Side-chain substitutions in a minibinder against a bacterial DUF6876 protein

The starting design was an 81-residue minibinder, modelled with its first helix and several strands lying against a bacterial DUF6876 domain-containing protein.

Target sequence: MLNPQELQANLAYFTGTTTWYRYRLGVAVLGYYTDGVQYLAENAECYWLLGDIFIAQQLESIRQEPFQVWELKVADSAGTLTANDGNTTTIFNKEISVTDFPLQSMTLYVEWSNMEGRDMPVLLLPSEH

Starting binder sequence: GEIEKGPIQNYELSKELAIELLKLLNKAFPEKHKKILEKTKDFLLLEFKASEDEIMYLTYKEVNGIPFYFVTFKQLVVKDN

Predicted starting complex, target first:
């Protein structure tokens, strides 16, 4: 089991991506994510976090923002997932009653980009931007 | 690309998000791939099935007058080569 310090240190090595992973809801592709996000999802066992973010993109108030800053904060096994428009405007807030996410905080970016001929959300680490 | 099966995911949704997700799924799945598995006064279970490994459920459930909405699915990881 990878400890939190090792996980955090390894995330810093992701400065770009060679692979674009599809996040799917059945046959529907909801968006794409990077090598760094794949590493995070596997090693922090947080595919649920990807799900929360990509499913939220179905709301107009969320998907209308071409760049989004998502932040998970964890304290006392409870979490708060928030998003802003890359500025001070909060566009999403969700309380998570219980989580075993291994880090006290995690920042992710969503950038809407042309992927496979469509404008689609791409989830990436800040270091990959 | 290679497909790997992920764990079963279950998400509680707001009413607004449940409506938007229902719209998306209704567009994405042909009628023959959609099924009402159960419908009572306080419970609705919808199935969207593309294959035995690509099944999604939308659930509406009312408990003591309080509505709850869920989506359940198995996440599949497809590596883009």
């Amino acid at each position: 089991m990878l400890n939190p310090q090792e996980l955090q240190a390894n995330l810093a090595y992701f400065t770009g991506t060679t692979t674009w992973y599809r996040y799917r809801l059945g046959v529907a592709v909801l968006g794409y994510y990077t090598d760094g996000v794949q590493y995070l999802a596997e090693n922090a066992e947080c595919y649920w976090l990807l799900g929360d973010i990509f499913i939220a993109q179905q709301l107009e108030s969320i998907r209308q923002e071409p760049f989004q800053v998502w932040e998970l904060k964890v304290a006392d096994s409870a979490g708060t997932l928030t998003a802003n428009d890359g500025n001070t405007t909060t566009i999403f807030n969700k309380e998570i009653s219980v989580t075993d996410f291994p880090l006290q905080s995690m920042t992710l970016y969503v950038e809407w980009s042309n992927m496979e001929g469509r404008d689609m959300p791409v989830l990436l680490l800040p270091s990959e931007h | 690309g290679e497909i790997e099966k992920g764990p079963i995911q279950n998400y509680e949704l707001s009413k607004e998000l449940a409506i938007e997700l229902l719209k998306l799924l209704n567009k994405a799945f042909p009628e023959k791939h959609k099924k009402i598995l159960e419908k009572t006064k306080d419970f609705l279970l919808l199935e969207f099935k593309a294959s035995e490994d690509e099944i999604m459920y939308l659930t509406y459930k009312e408990v003591n007058g309080i509505p709850f909405y869920f989506v359940t699915f198995k996440q599949l990881v497809v590596k883009d080569n």

The binder's first helix laid L17, L21, L24 and L25 across a hydrophobic surface formed by target L25, L30, I55 and L59. Its first strand reached target W48, while its fifth strand and tail ran beside target Y21 through R24. All structures were computed, and the effect of each substitution was inferred from the predicted interface rather than measured. Each mutant was built on the best binder so far, called the reference, and compared with it.

The Q75I substitution left predicted binding about where it was. In the fifth strand, glutamine and isoleucine both rested against target Y23 and Y47, suggesting that these rings accepted either a polar or a hydrophobic neighbour. The starting design remained the reference.

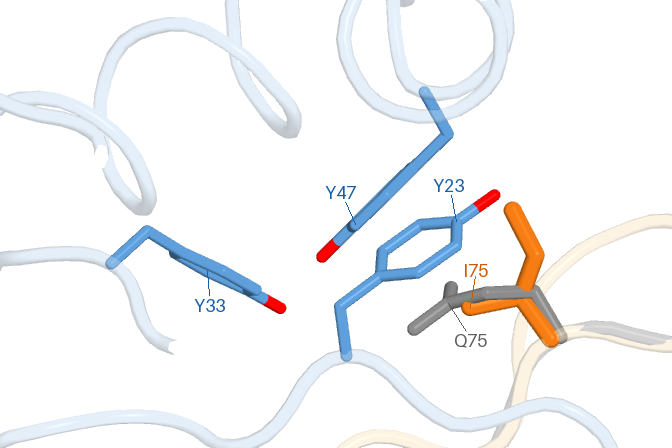
Q75I with target Y23, Y33 and Y47, showing the old side chain in gray, the new one in orange and target residues in blue. In every panel, a dashed line is a polar contact in that particular model; a bond that most other predictions lack is treated as absent in the text.

The E54D mutant looked like neither a better nor a worse binder in the prediction. This fourth-strand glutamate only grazed target G26 and V27, and the shorter aspartate grazed G26 alone. With the charge preserved, little seemed to be at stake, and the substitution was not kept.

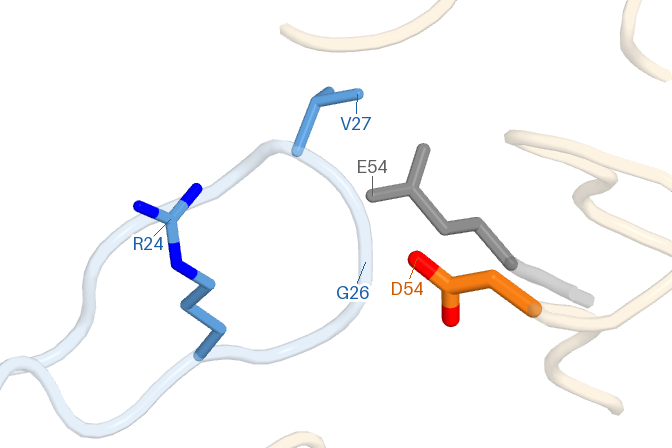
E54D with target R24, G26 and V27.

V78E raised predicted binding greatly. Valine in the fifth strand had leaned on target R24, whereas glutamate formed salt bridges with both R22 and R24 and a backbone-to-backbone hydrogen bond with R22. Pairing an acid with these arginines probably drove the gain. Elsewhere, binder E12 gained a backbone hydrogen bond to target K94, and binder Y11 lost its bond to target W48. This mutant became the reference.

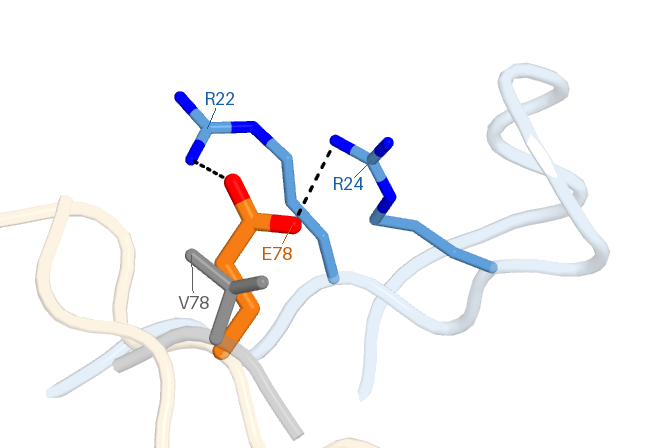
V78E with target R22 and R24.

For D80E, the prediction was essentially no change from the reference. Both acids in the binder's tail made a backbone hydrogen bond with target W20 and sat near the like charge of target E116. Glutamate traded a salt bridge with target R22 for a backbone hydrogen bond, apparently an even exchange. D80 stayed.

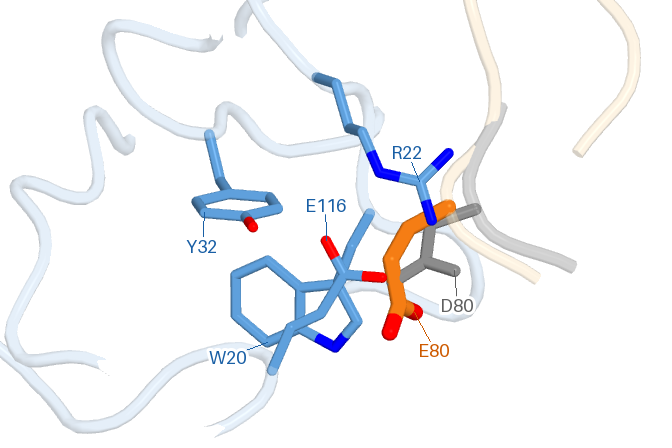
D80E with target W20, R22, Y32 and E116.

As a variant of the reference, F29Y was a stronger predicted binder. The loop phenylalanine had only brushed target G26, but tyrosine lay against target V27 and hydrogen-bonded to its backbone. The added hydroxyl plausibly anchored the loop, outweighing a lost salt bridge between binder E54 and target R24. F29Y was carried forward with V78E.

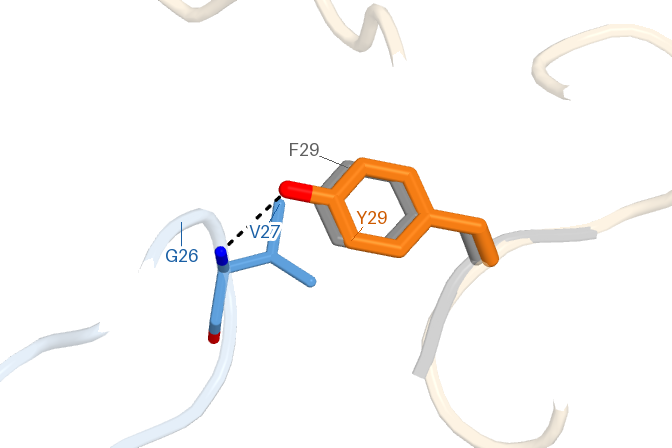
F29Y with target G26 and V27.

Modelled engagement of the target by the E16L mutant waned sharply. Glutamate in the first helix had touched target L59, yet leucine found no lasting partner. The binder shifted, losing hydrogen bonds from its Q9 to target W48 and its E12 to target K94. A hydrophobic neighbour was evidently not enough to make leucine suitable, and E16 was retained.

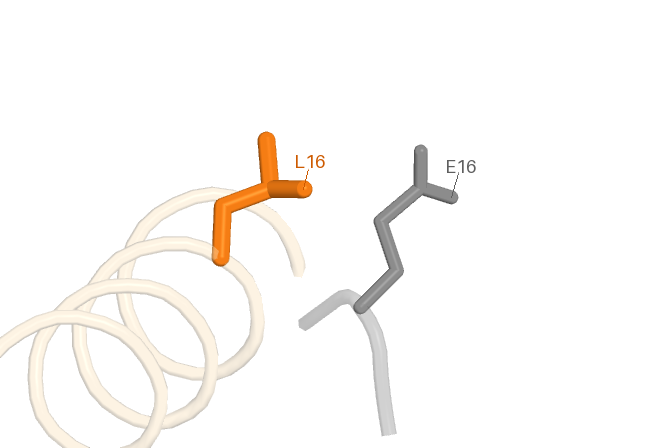
E16L, with the old binder overlaid on the new pose and no target residue near enough to draw.

With E12K, predicted binding went far down. The first-strand glutamate had made a backbone hydrogen bond to target K94, while lysine held no consistent contact, and binder P7 and Q9 came away from target Y47. Repulsion between the new lysine and target K94 was a possible cause. The reference stood.

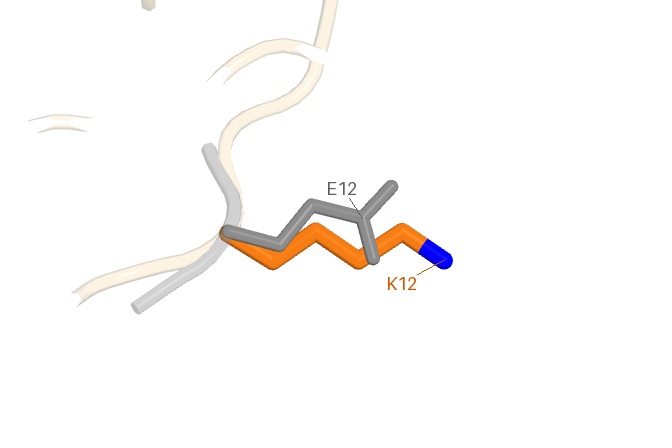
E12K, with the old binder overlaid on the new pose and no target residue near enough to draw.

The Y11F/L21D mutant looked like a far worse binder in the prediction. Binder Y11 in the first strand had touched target W48, and binder L21 in the helix had touched target I55, but the mutant could not be placed reliably. Putting a charge against a hydrophobic surface seemed the likelier problem, although neither substitution was tested alone. Both were dropped.

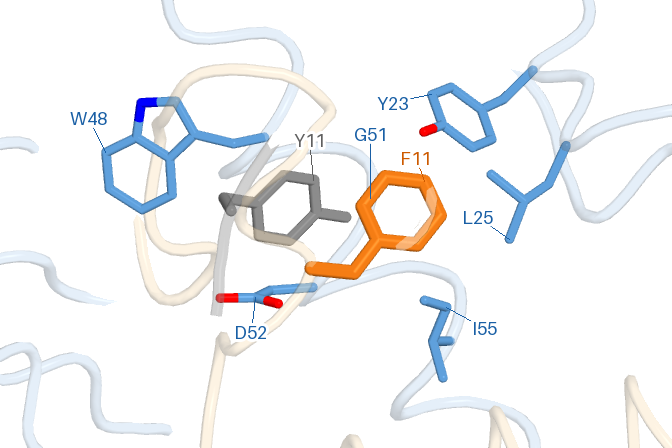
Y11F, overlaid on the earlier pose, with target Y23, L25, W48, G51, D52 and I55.

L17F lowered predicted binding severely. This helix leucine had nestled among target D52, I55, A56 and F92, and with phenylalanine no dependable arrangement emerged. The rigid ring was probably too bulky for the space, and leucine stayed.

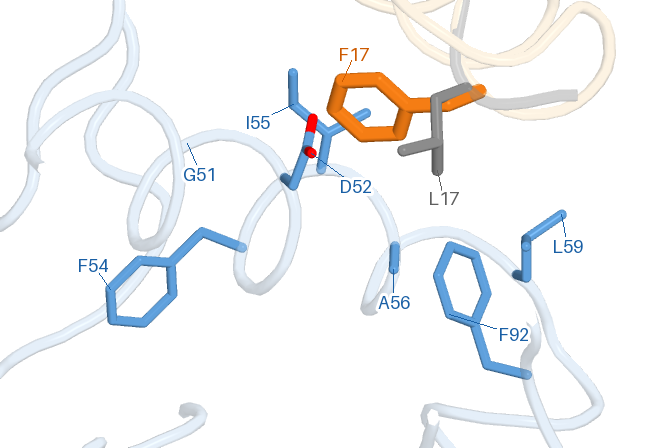
L17F, overlaid on the earlier pose, with target residues including D52, I55, A56 and F92.

M56S/K79Y was a large predicted regression from the reference. Binder M56 in the fourth strand had covered target L25 and G26, while K79 in the tail had met target T19 and Y21 and made a backbone hydrogen bond to R22. The mutant's position on the target was uncertain, and the loss could not be assigned to either substitution. Neither was kept.

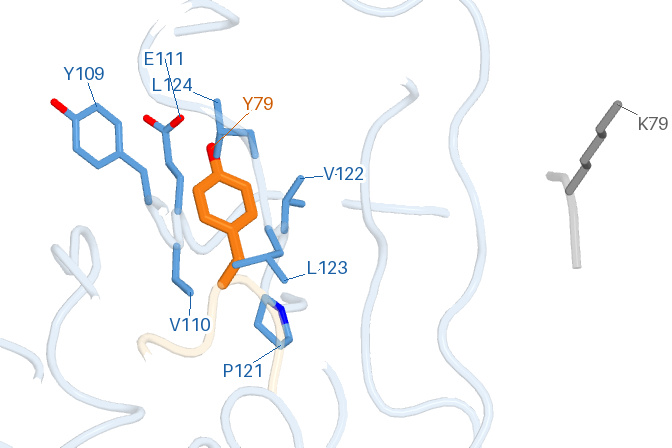
K79Y, overlaid on the earlier pose, with target Y109 to E111 and P121 to L124.

Compared with the reference, L13D/Y29T was a much weaker predicted binder. Both positions lay in loops, where L13 had skimmed target D52, I55 and K94, and Y29 had bonded to the backbone of target V27. No trustworthy complex resulted. Aspartate may have repelled target D52, or threonine may have been too short to replace tyrosine. The pair was set aside.

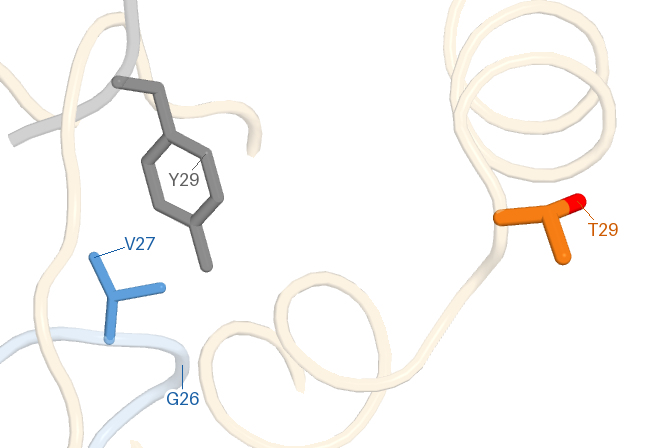
Y29T, overlaid on the earlier pose, with target G26 and V27.

Predicted engagement by the E54Y mutant fell steeply. Glutamate had rested against target G26, whereas tyrosine left the binder without a well-defined placement. Since aspartate had been tolerated here, the position appeared to suit an acid better than a large ring, perhaps because target R24 lay nearby. E54 remained.

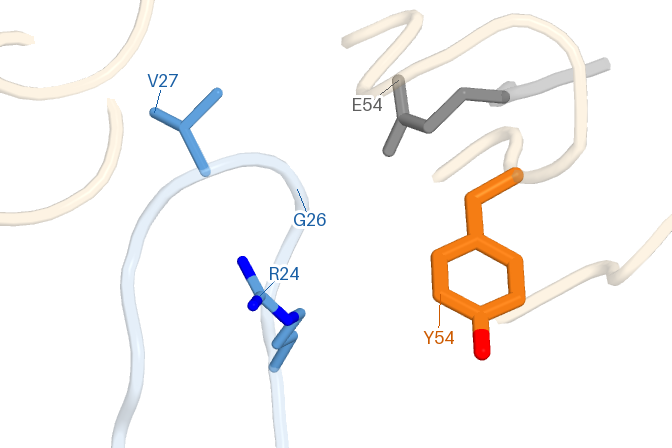
E54Y with target R24, G26 and V27.

With G1M, predicted binding went down. Glycine and methionine at the binder's N terminus both made only glancing contact with target R22, so the local contacts did not explain the result. Farther along, binder Q9 and E12 lost their hydrogen bonds to the target, while binder Y11 gained one to target W48. Glycine was kept.

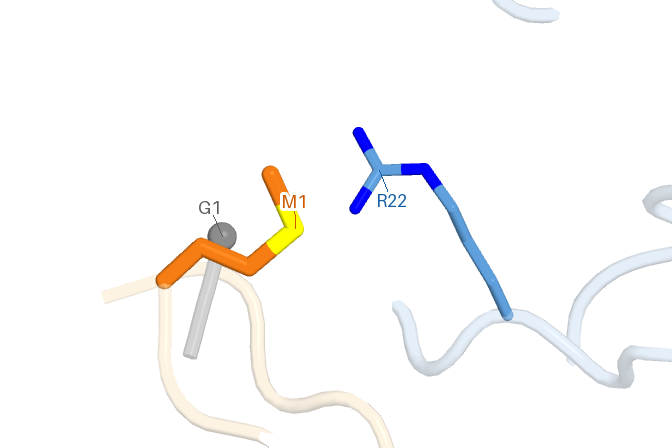
G1M with target R22.

The L17K mutant looked like a far poorer binder in the model. Leucine's fit among target D52, I55, A56 and F92 gave way to an unresolved placement, probably because burying a charge there was costly even beside an acid. Together with L17F, this suggested a need for a medium-sized aliphatic side chain. The reference was unchanged.

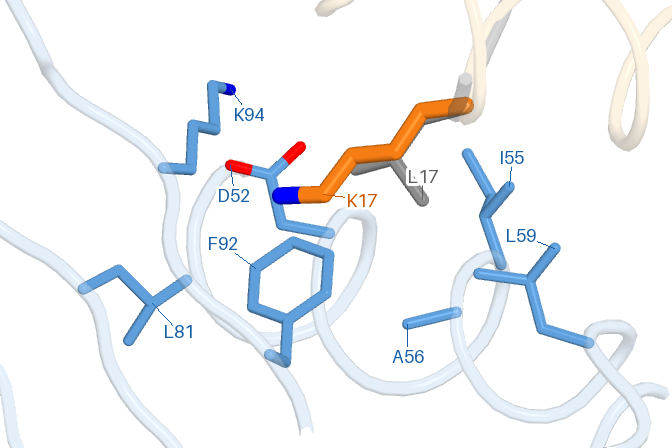
L17K, overlaid on the earlier pose, with target residues including D52, I55, A56, F92 and K94.

E78Y lowered predicted binding. The salt bridges to target R22 and R24 disappeared and the binder shifted, bringing tyrosine against target Y21, Y33 and Q38, with backbone hydrogen bonds to Q38 and Y47. Like valine before it, tyrosine apparently could not match the charge pairing of glutamate, which was retained.

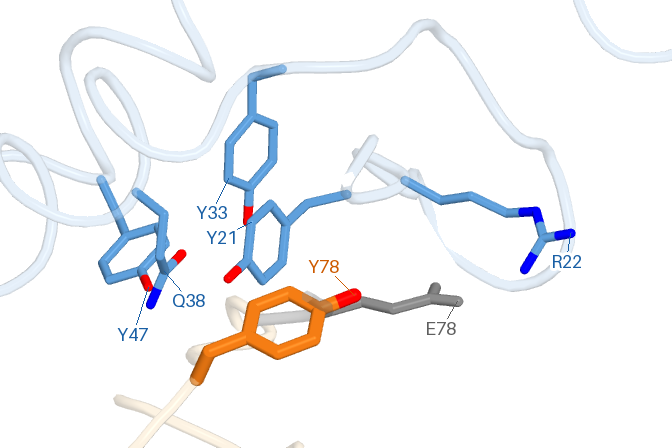
E78Y, with the old binder overlaid on the new pose, beside target Y21, R22, Y33, Q38 and Y47.

M56V was a predicted improvement on the reference. Methionine had contacted target L25 and G26, and valine kept only L25. However, binder E54 gained a salt bridge with target R24 and contact with V27, and binder Q75 bonded to the backbone of target R24. The compact, strand-favoring valine may have let its neighbours settle closer. It joined V78E and F29Y in the reference.

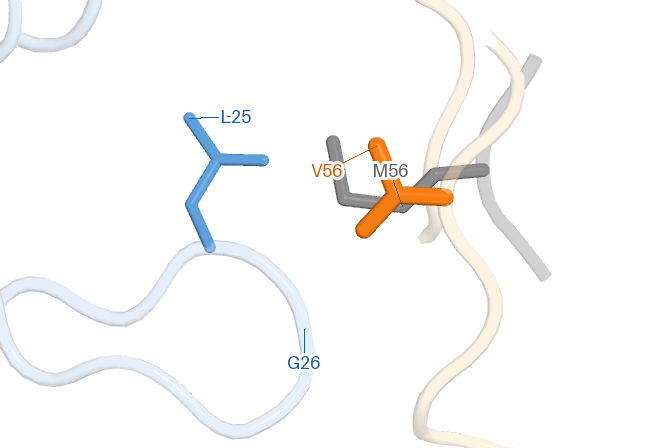
M56V with target L25 and G26.

As a variant of this reference, E12D was predicted to bind about equally well. Aspartate lost the backbone hydrogen bond to target K94, and the first strand's contacts rearranged much as they had with E12K. The differing outcomes suggested that charge mattered more here than that particular bond. E12 stayed.

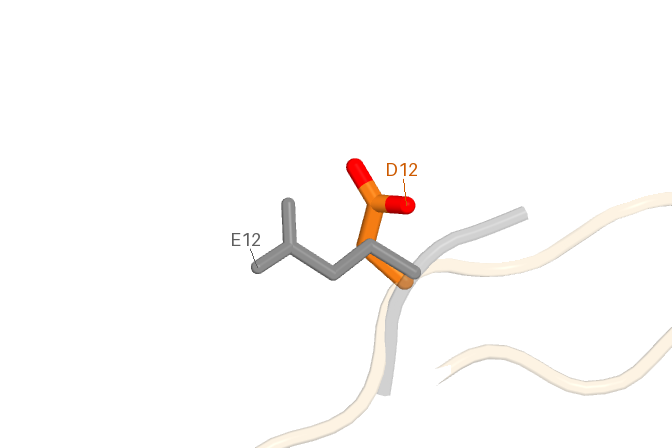
E12D, with the old binder overlaid on the new pose and no target residue near enough to draw.

Modelled engagement by the Y11I/D80I mutant intensified. Binder Y11 had touched target W48, whereas I11 sat against target G51 and I55. In the tail, I80 kept the backbone bond with target W20 and gave up the salt bridge to R22, but reached Y32 and removed an acid from beside E116. Better hydrophobic fit, relief of repulsion or both could have helped, as neither substitution was tested alone. Both entered the reference.

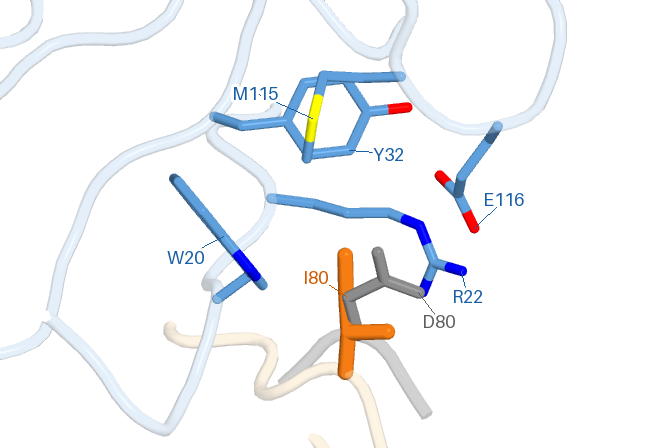
D80I with target W20, R22, Y32, M115 and E116.

The best design overall was therefore Y11I/F29Y/M56V/V78E/D80I, which had a confidently modelled interface and was predicted to bind far better than the start.

Final binder sequence: GEIEKGPIQNIELSKELAIELLKLLNKAYPEKHKKILEKTKDFLLLEFKASEDEIVYLTYKEVNGIPFYFVTFKQLVEKIN

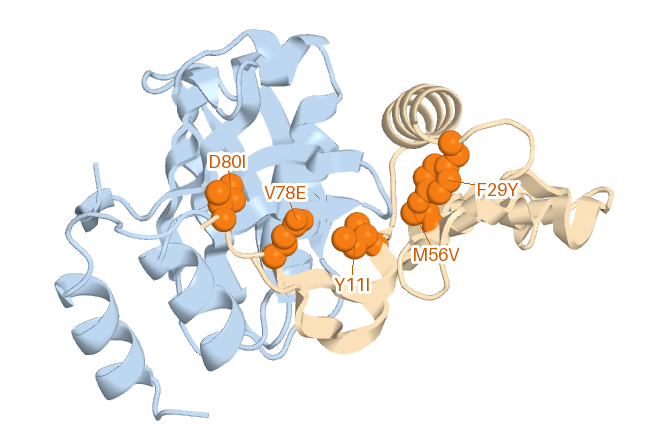
The whole final complex, with the target in pale blue, the binder in pale orange and side chains that differ from the start as orange spheres.

Against this target, the predictions favored a binder that paired its backbone with target W20 and R22 and presented glutamate at position 78 to target R22 and R24. They also favored aliphatic side chains over target L25, I55, A56 and L59, supplied by binder L17 and L21 and a compact valine at 56. Near target V27, the preferred binder residues were tyrosine at 29, able to hydrogen-bond to the backbone, and an acid at 54. Isoleucines at binder positions 11 and 80 were favored as a pair, while position 75 accepted glutamine or isoleucine and position 12 either acid.

The binder substitutions that the predictions disfavored were phenylalanine or lysine at 17, tyrosine at 54 or 78, lysine at 12, leucine at 16 and methionine at 1. Small polar or acidic residues at 13, 21, 29 and 56 also fared badly, though each was seen only in a double mutant and its own cost remained unknown.